# Mutating a nanobody against a cyanobacterial response regulator

A phenylalanine on a helix, with leucines and acidic residues nearby, is the most distinctive feature of the site explored here. It belongs to a response regulator from Cyanophyceae that has a CheY-like receiver domain and a winged-helix DNA-binding domain, though the sequence below may cover only one domain.

Target sequence: MIMKVDMECSLGSDNQAVAPQPLVLVVDDNEDNLSLLAFLVEQLDCQIITAIDGKTALDLMENHQPALILLDMMLPDLDGLEVLSRIRQNPVNAKIPVIAVTAMARAQDRERILSAGCDEYVTKPYNVDEIEALMRRYLSQ

The binder is a nanobody (VHH) of 115 residues, which starts as: QLQLVESGGGLVQAGGSMRLSCAASRNIIDLILGWHRQAPGKQRELVAKIRGTRPKYADSVKGRFTISRDNTKNTVYLQMNSLKVEDTAVYYCAALDREETKLYWGQGTQVTVSS

A model of the two together, with the target as the first chain:
Amino acid sequence: MIMKVDMECSLGSDNQAVAPQPLVLVVDDNEDNLSLLAFLVEQLDCQIITAIDGKTALDLMENHQPALILLDMMLPDLDGLEVLSRIRQNPVNAKIPVIAVTAMARAQDRERILSAGCDEYVTKPYNVDEIEALMRRYLSQ
Amino acid sequence: QLQLVESGGGLVQAGGSMRLSCAASRNIIDLILGWHRQAPGKQRELVAKIRGTRPKYADSVKGRFTISRDNTKNTVYLQMNSLKVEDTAVYYCAALDREETKLYWGQGTQVTVSS
Repeated sequence: MIMKVDMECSLGSDNQAVAPQPLVLVVDDNEDNLSLLAFLVEQLDCQIITAIDGKTALDLMENHQPALILLDMMLPDLDGLEVLSRIRQNPVNAKIPVIAVTAMARAQDRERILSAGCDEYVTKPYNVDEIEALMRRYLSQ
Repeated sequence: QLQLVESGGGLVQAGGSMRLSCAASRNIIDLILGWHRQAPGKQRELVAKIRGTRPKYADSVKGRFTISRDNTKNTVYLQMNSLKVEDTAVYYCAALDREETKLYWGQGTQVTVSS
């Protein structure tokens, strides 16, 4: 986590942080979905990096520390659960919030994804207001 | 279902001004609207967005560019002042329809800033 001293002091409870714009990693192999999520992230005054597959996402995390990850669980190269597991196993990245965004809507899929350690689970098609609210919650931390 | 048509691009000298327009095929009052640009060999990047009456700008254009909207004409504008060669790009209008959860893009308009 980037040092958030300005946000955490007693005066920082006023939400007056002057830190650089938060970085959000969006992982989705569908270009339309990626563009939509990127558009929402950019609306929140965040910087964005994007990946079209799990390998690229993991490579980006070696040189970047996102404040939030939006992770499609159905990627073409790696199981999204494997990507999440690798993120959680690396101490540098282990506490980064992960919102799972996926077409997998069965209850057993949801339980597997939450048990694997994601912070939130959102099914496609999602409500724009819902995912925006989730992003704001985790980015204001 | 929503068509976005940009206009106003072209060639301009460095230090000059240009206004881009984006006409929408239907009411824009509940849309989140924006402008992005893509320079040769670079990724598409945010320029400006407007939600309701609240604009947001990329750092590289703050103080030089102004986004505005006219809901009665279903049009969003980008006023670009103090143009730099670095502003050369294809500019795209974007609209997020929150009800459909769908992002629409225009075809783009070329802006070329010559020194």

All structures and outcomes here are predictions from a model, and none has been checked by experiment. Each candidate is made from the running best and compared with it. Residues are numbered sequentially along each chain, not by an antibody scheme.

1. What does K102W do in the nanobody's CDR3 loop? The starting design has no dependable placement on the target, so its Lys102 has no contacts to describe. The mutation is disfavored by the calculation. The tryptophan version cannot be placed reliably either, which leaves no structural explanation, and the starting design remains the running best.

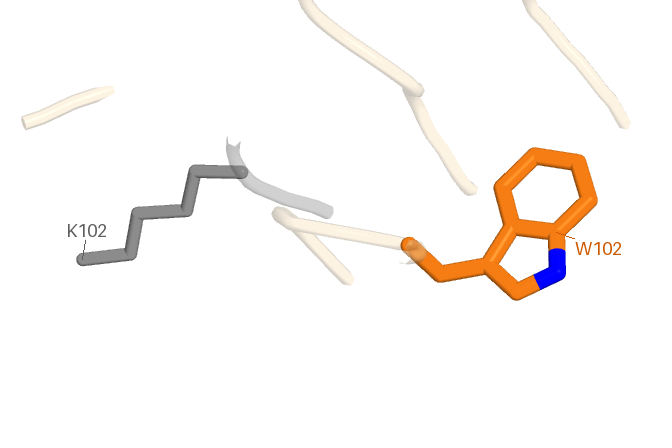
K102W, with no target residue near enough to draw; close-ups show the old side chain in gray, the new one in orange and any target residues in blue. Each close-up shows one of several predicted models, with close polar atoms joined by dashes; only those that persist from model to model count as bonds in the text.

2. Does R98K, exchanging one positive CDR3 residue for another, make a difference? The partners of binder Arg98 are likewise unknown. Predicted binding is improved, and this candidate becomes the running best. The nanobody now takes up a defined position, with Lys98 lying against target Val128 and forming a salt bridge to target Asp129. Lysine's slim chain and charged tip plausibly suit that pair, although the contacts do not show why arginine serves less well.

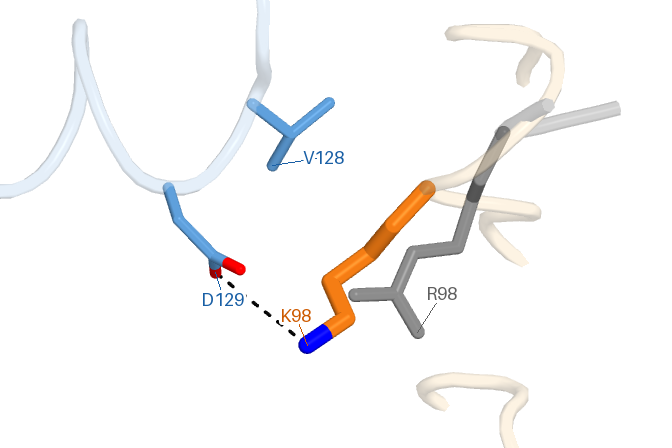
R98K, shown with target Val128 and Asp129.

3. How does L103I fare further along CDR3? Binder Leu103 rests against Ser35, Leu36 and Phe39 on a target helix. Predicted binding is sharply reduced, and the leucine stays. With isoleucine, the model no longer settles on a binding arrangement. The two side chains are equal in size and both hydrophobic, so the likely issue is shape: isoleucine branches closer to the backbone.

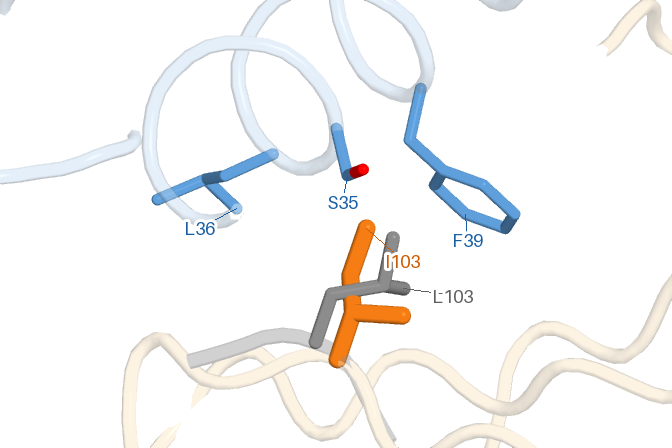
L103I beside target Ser35, Leu36 and Phe39.

4. What about an aromatic side chain there, with L103W? This again replaces the binder leucine that meets target Ser35, Leu36 and Phe39. The mutation is predicted to destabilize the complex severely and is dropped. No trustworthy arrangement remains to inspect. Tryptophan can pair well with phenylalanine, but its double ring is probably too bulky for this spot.

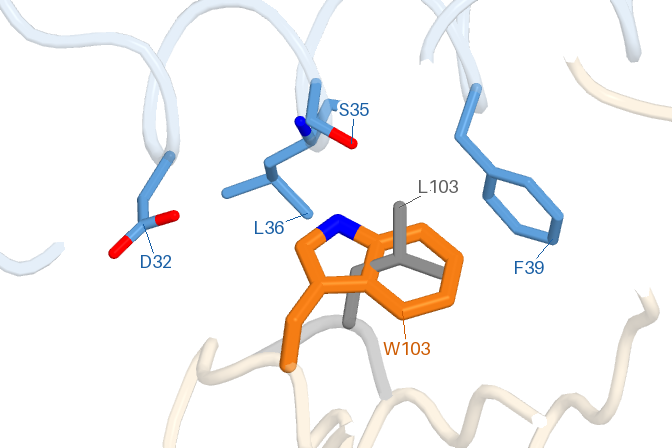
L103W with target Asp32, Ser35, Leu36 and Phe39.

5. What follows from I32T in CDR1? Binder Ile32 sits against target Phe39 and Gln43. The calculation strongly disfavors the candidate, so isoleucine is retained. The nanobody's position becomes uncertain. Threonine is smaller and carries a hydroxyl, and it may give up nonpolar contact that helps cover the target's aromatic ring.

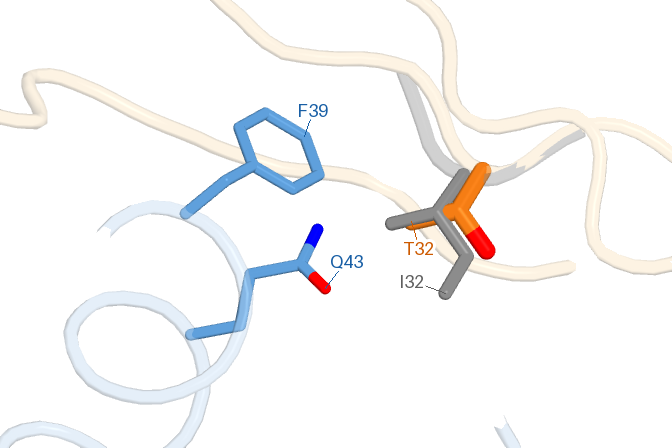
I32T next to target Phe39 and Gln43.

6. How is a small, polar ring received, as in L103H? The binder's leucine offers only hydrocarbon to target Ser35, Leu36 and Phe39. Predicted binding is greatly reduced, and the running best stands. The histidine variant has no reliable fit on the target. A flat ring whose nitrogens need hydrogen-bond partners is probably a poor match for this largely greasy patch.

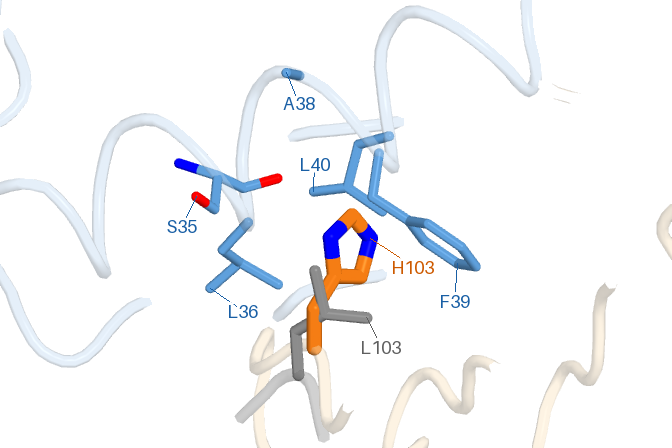
L103H overlaid on the earlier design's pose, with target Ser35, Leu36, Ala38, Phe39 and Leu40.

7. What happens when T101D adds a negative charge to CDR3? Binder Thr101 hydrogen-bonds to the backbone of target Tyr126 and nestles against Tyr126 and Val128. The mutation is heavily disfavored by the calculation and is not kept. The complex loses its defined geometry. Aspartate lacks both threonine's hydroxyl donor and its methyl group, and its charge may also be unwelcome near target Asp129.

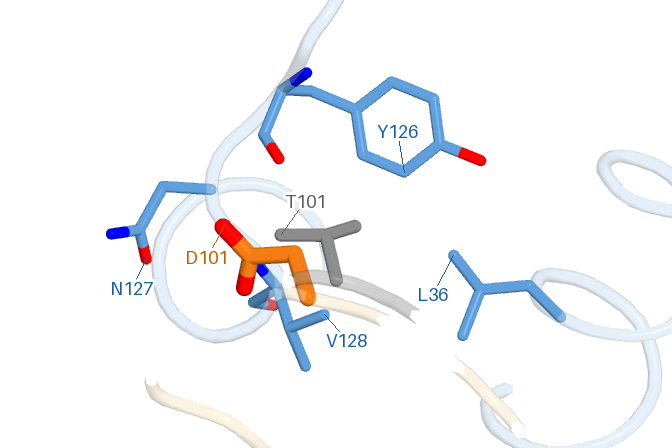
T101D among target Leu36, Tyr126, Asn127 and Val128.

8. What is the effect of removing a CDR2 charge through R51N? Binder Arg51 forms salt bridges with target Asp129 and Glu132, but it also lies near the similarly charged target Arg136. Predicted binding is reduced, so the arginine remains. Asn51 only grazes target Gln43. Losing the salt bridges appears to cost more than any relief from repulsion gives back.

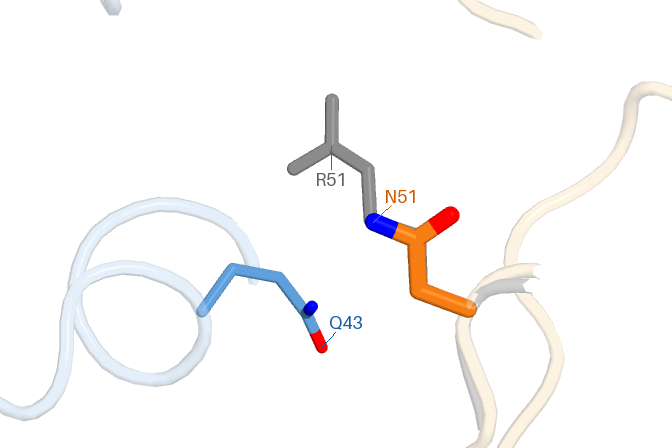
R51N near target Gln43, with the old binder overlaid on the new pose.

9. Where does a shorter hydrophobic residue lead, with L103V? Binder Leu103 spans target Ser35, Leu36 and Phe39. The mutation is predicted to destabilize the complex and is set aside. Val103 still reaches Leu36 and Phe39, but the nanobody shifts. Its Ala94 and Trp105 gain contact with target Phe39, and Trp105 hydrogen-bonds to target Ser35. Meanwhile, binder Leu96 leaves target Leu40, and binder Thr101 loses its hydrogen bond to the target's Tyr126 backbone. The gains apparently do not repay the losses.

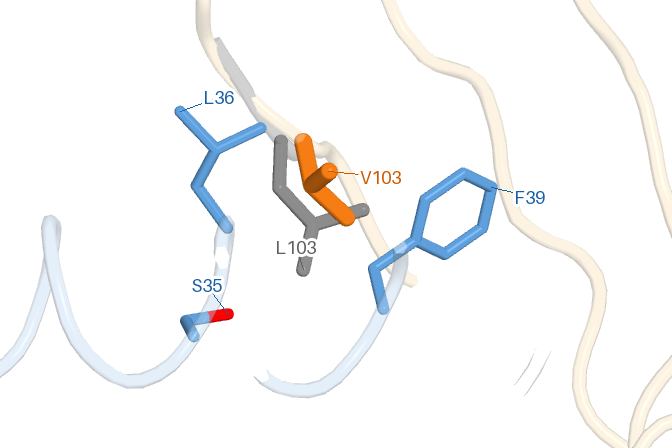
L103V alongside target Ser35, Leu36 and Phe39.

10. How does the complex respond to K98H? Binder Lys98 leans on target Val128 and pairs with target Asp129. Predicted binding is reduced by a wide margin, and lysine is kept. The model can no longer place the nanobody with confidence. Histidine is shorter and mostly uncharged at neutral pH, so it probably cannot reproduce the salt bridge.

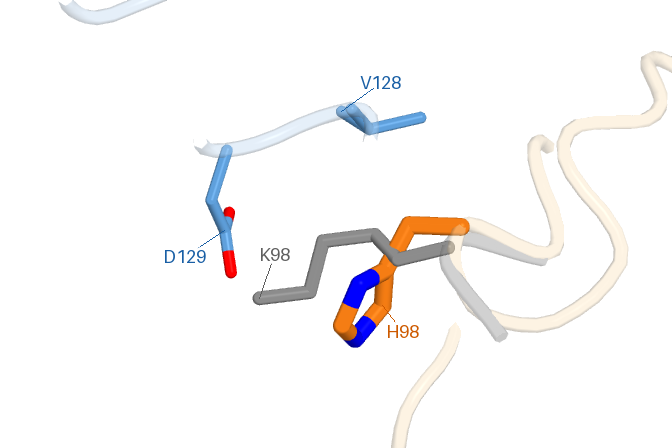
K98H with target Val128 and Asp129.

11. What does K56Y bring to CDR2? Binder Lys56 makes a salt bridge with Asp45 in a target loop. Predicted binding is essentially unchanged, and the running best stays as it is. Tyr56 hydrogen-bonds to Asp45 and lies against target Gln43. Elsewhere, binder Arg51 is no longer close to target Arg136, and binder Thr101 loses contact with target Val128. These changes may roughly cancel.

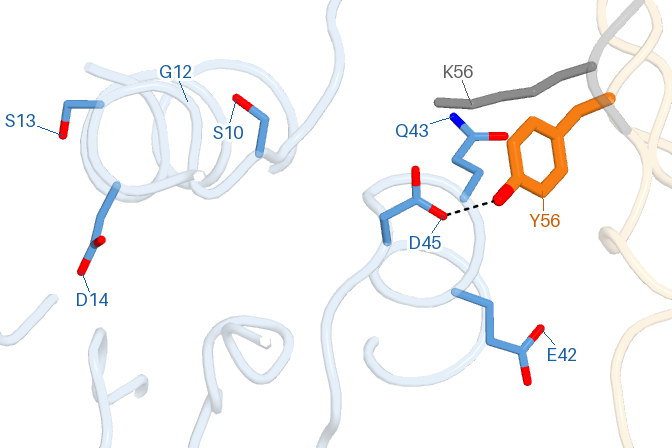
K56Y with nearby target residues, including Glu42, Gln43 and Asp45.

12. And what of K56L at the same position? It replaces the binder lysine paired with target Asp45 by a side chain with no polar group. The mutation is predicted to stabilize the complex, and it joins R98K in the running best. Leu56 merely brushes target Glu42 and Gln43, so the contacts do not readily explain the gain. Perhaps the salt bridge is worth little once the cost of partly removing water from lysine is paid, which would also fit the neutral result with tyrosine.

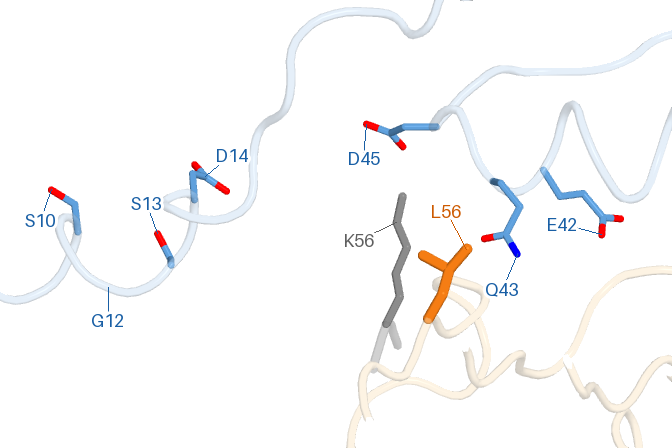
K56L in a view that includes target Glu42, Gln43 and Asp45.

13. How does a hydrophobic swap play out in CDR3, with K98V? Binder Lys98 contacts both the nonpolar Val128 and the acidic Asp129 of the target. The candidate is disfavored by the calculation and is not carried forward. Val98 makes only glancing contact with Val128 and cannot form the salt bridge, while binder Leu56 settles against target Gln43. Together with the arginine and histidine results, this suggests that lysine's particular combination of reach, shape and charge matters.

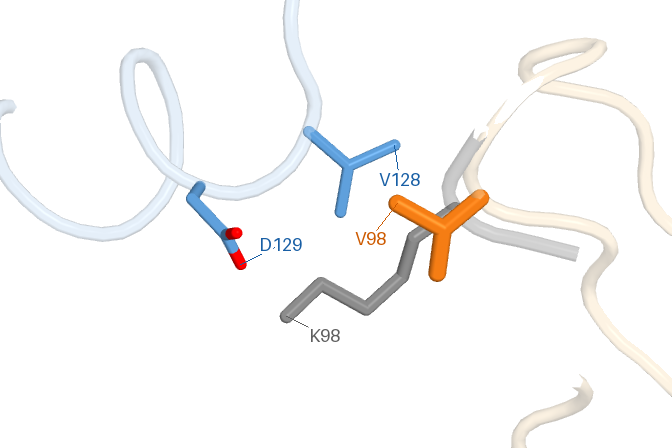
K98V beside target Val128 and Asp129.

14. What does L103V do now that K56L is in place? Binder Leu103 still lies against target Ser35, Leu36 and Phe39. Predicted binding is steeply reduced, and leucine again stays. Whereas valine shifts the nanobody in the earlier background, here it leaves no dependable arrangement at all. Valine may simply be too short or branch too early, though the contacts do not explain why the penalty is larger this time.

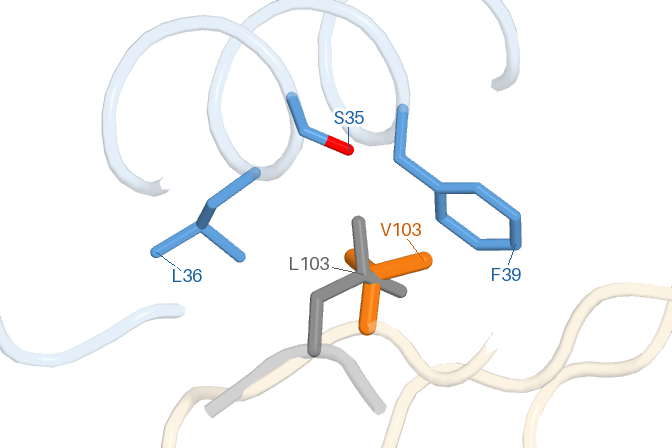
L103V, drawn with target Ser35, Leu36 and Phe39.

15. Does L31F in CDR1 alter the picture? Binder Leu31 has no consistent contact with the target. The calculation has no clear preference, so the mutation is not adopted. Phe31 finds no lasting partner either, although binder Leu56 gains contact with target Gln43 and binder Thr101 with target Leu36. The position probably lies too far outside the interface for this swap to matter.

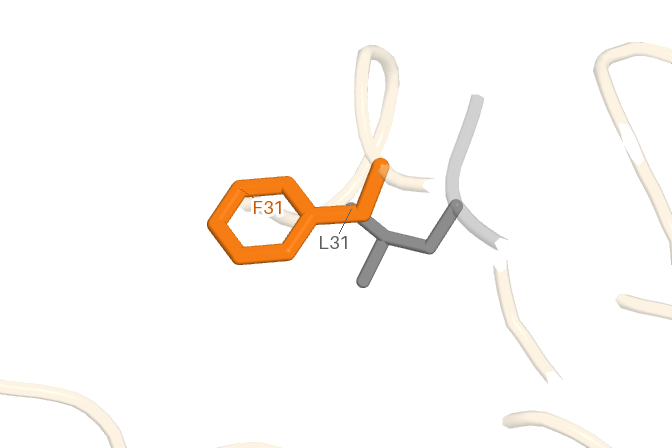
L31F, with no target residue within drawing distance.

16. What comes of removing a CDR2 side chain with R54G? Binder Arg54 does not engage the target in any sustained way. The mutation is favored by the calculation and enters the running best. Gly54 has no regular partner either, but nearby binder Arg51 gives up its salt bridge to target Glu132, gains one to target Asp45 and rests against target Gln43. The benefit is probably indirect: glycine's flexibility, or the removal of a neighboring positive charge, may let Arg51 reposition.

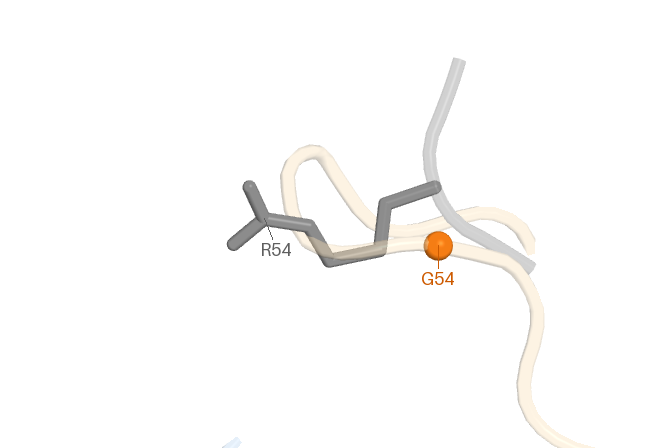
R54G, with the old binder overlaid on the new pose and no target residue close enough to show.

17. What does I32P do to the CDR1 contact? Binder Ile32 touches target Phe39 and Gln43. The mutation is predicted to destabilize the complex, and isoleucine is retained. Pro32 touches the same residues, so the contacts alone do not account for the result. Proline may cover them less fully or restrict the loop's backbone in an unhelpful way.

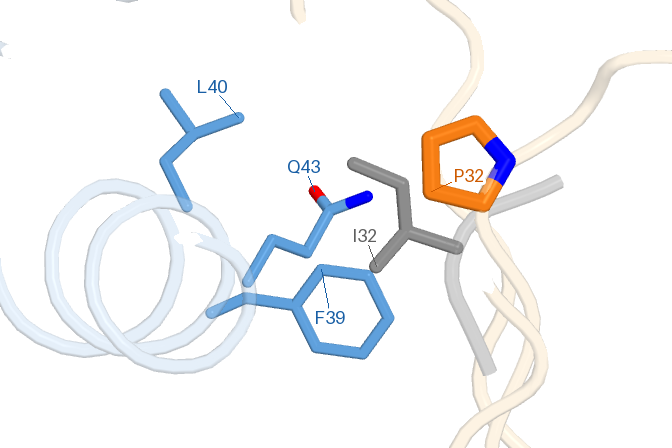
I32P with target Phe39, Leu40 and Gln43.

The best design overall carries R54G + K56L + R98K. Its predicted binding is greatly improved over the start, and its interface is modelled with moderate confidence.

Final sequence: QLQLVESGGGLVQAGGSMRLSCAASRNIIDLILGWHRQAPGKQRELVAKIRGTGPLYADSVKGRFTISRDNTKNTVYLQMNSLKVEDTAVYYCAALDKEETKLYWGQGTQVTVSS

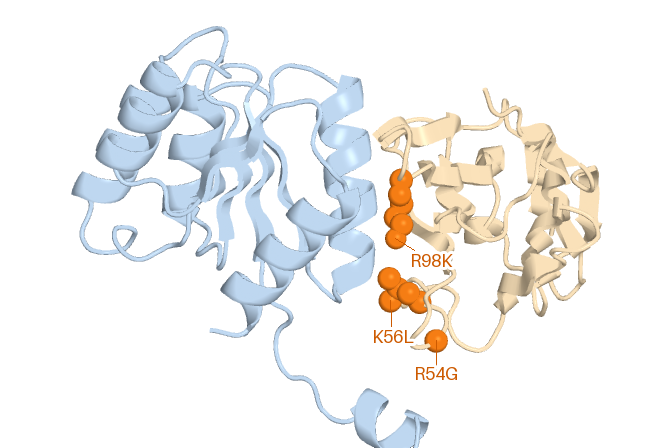
The whole final complex, with the target in pale blue, the binder in pale orange and the side chains that differ from the start as orange spheres.

The predictions favor a binder that surrounds target Phe39 with well-fitted nonpolar side chains. In the final model, binder Ile32, Ala94, Leu96 and Leu103 all meet that residue, and Leu96 also reaches target Leu36, Leu40 and Val128. Shape appears to count as much as hydrophobicity. Leucine is preferred at binder position 103 over isoleucine, valine, histidine and tryptophan, and isoleucine at position 32 over threonine and proline.

Around that center, the calculation favors specific polar partners. These are lysine at binder position 98 for target Val128 and Asp129, threonine at 101 for the backbone of target Tyr126, and arginine at 51 for an acidic target residue, Asp45 in the final model. Binder His36 and Lys49 contact both Phe39 and Glu42 of the target, and binder Leu46 also touches Glu42. Like Ala94 and Leu96, these are never mutated here, so their preferences remain open.

Positive charge is not favored everywhere: at the binder's margin, leucine at 56 and glycine at 54 are preferred to lysine and arginine. What the predictions advise against is reshaping binder Ile32 or Leu103, putting aspartate in place of Thr101, or trading Arg51 or Lys98 for shorter, neutral side chains.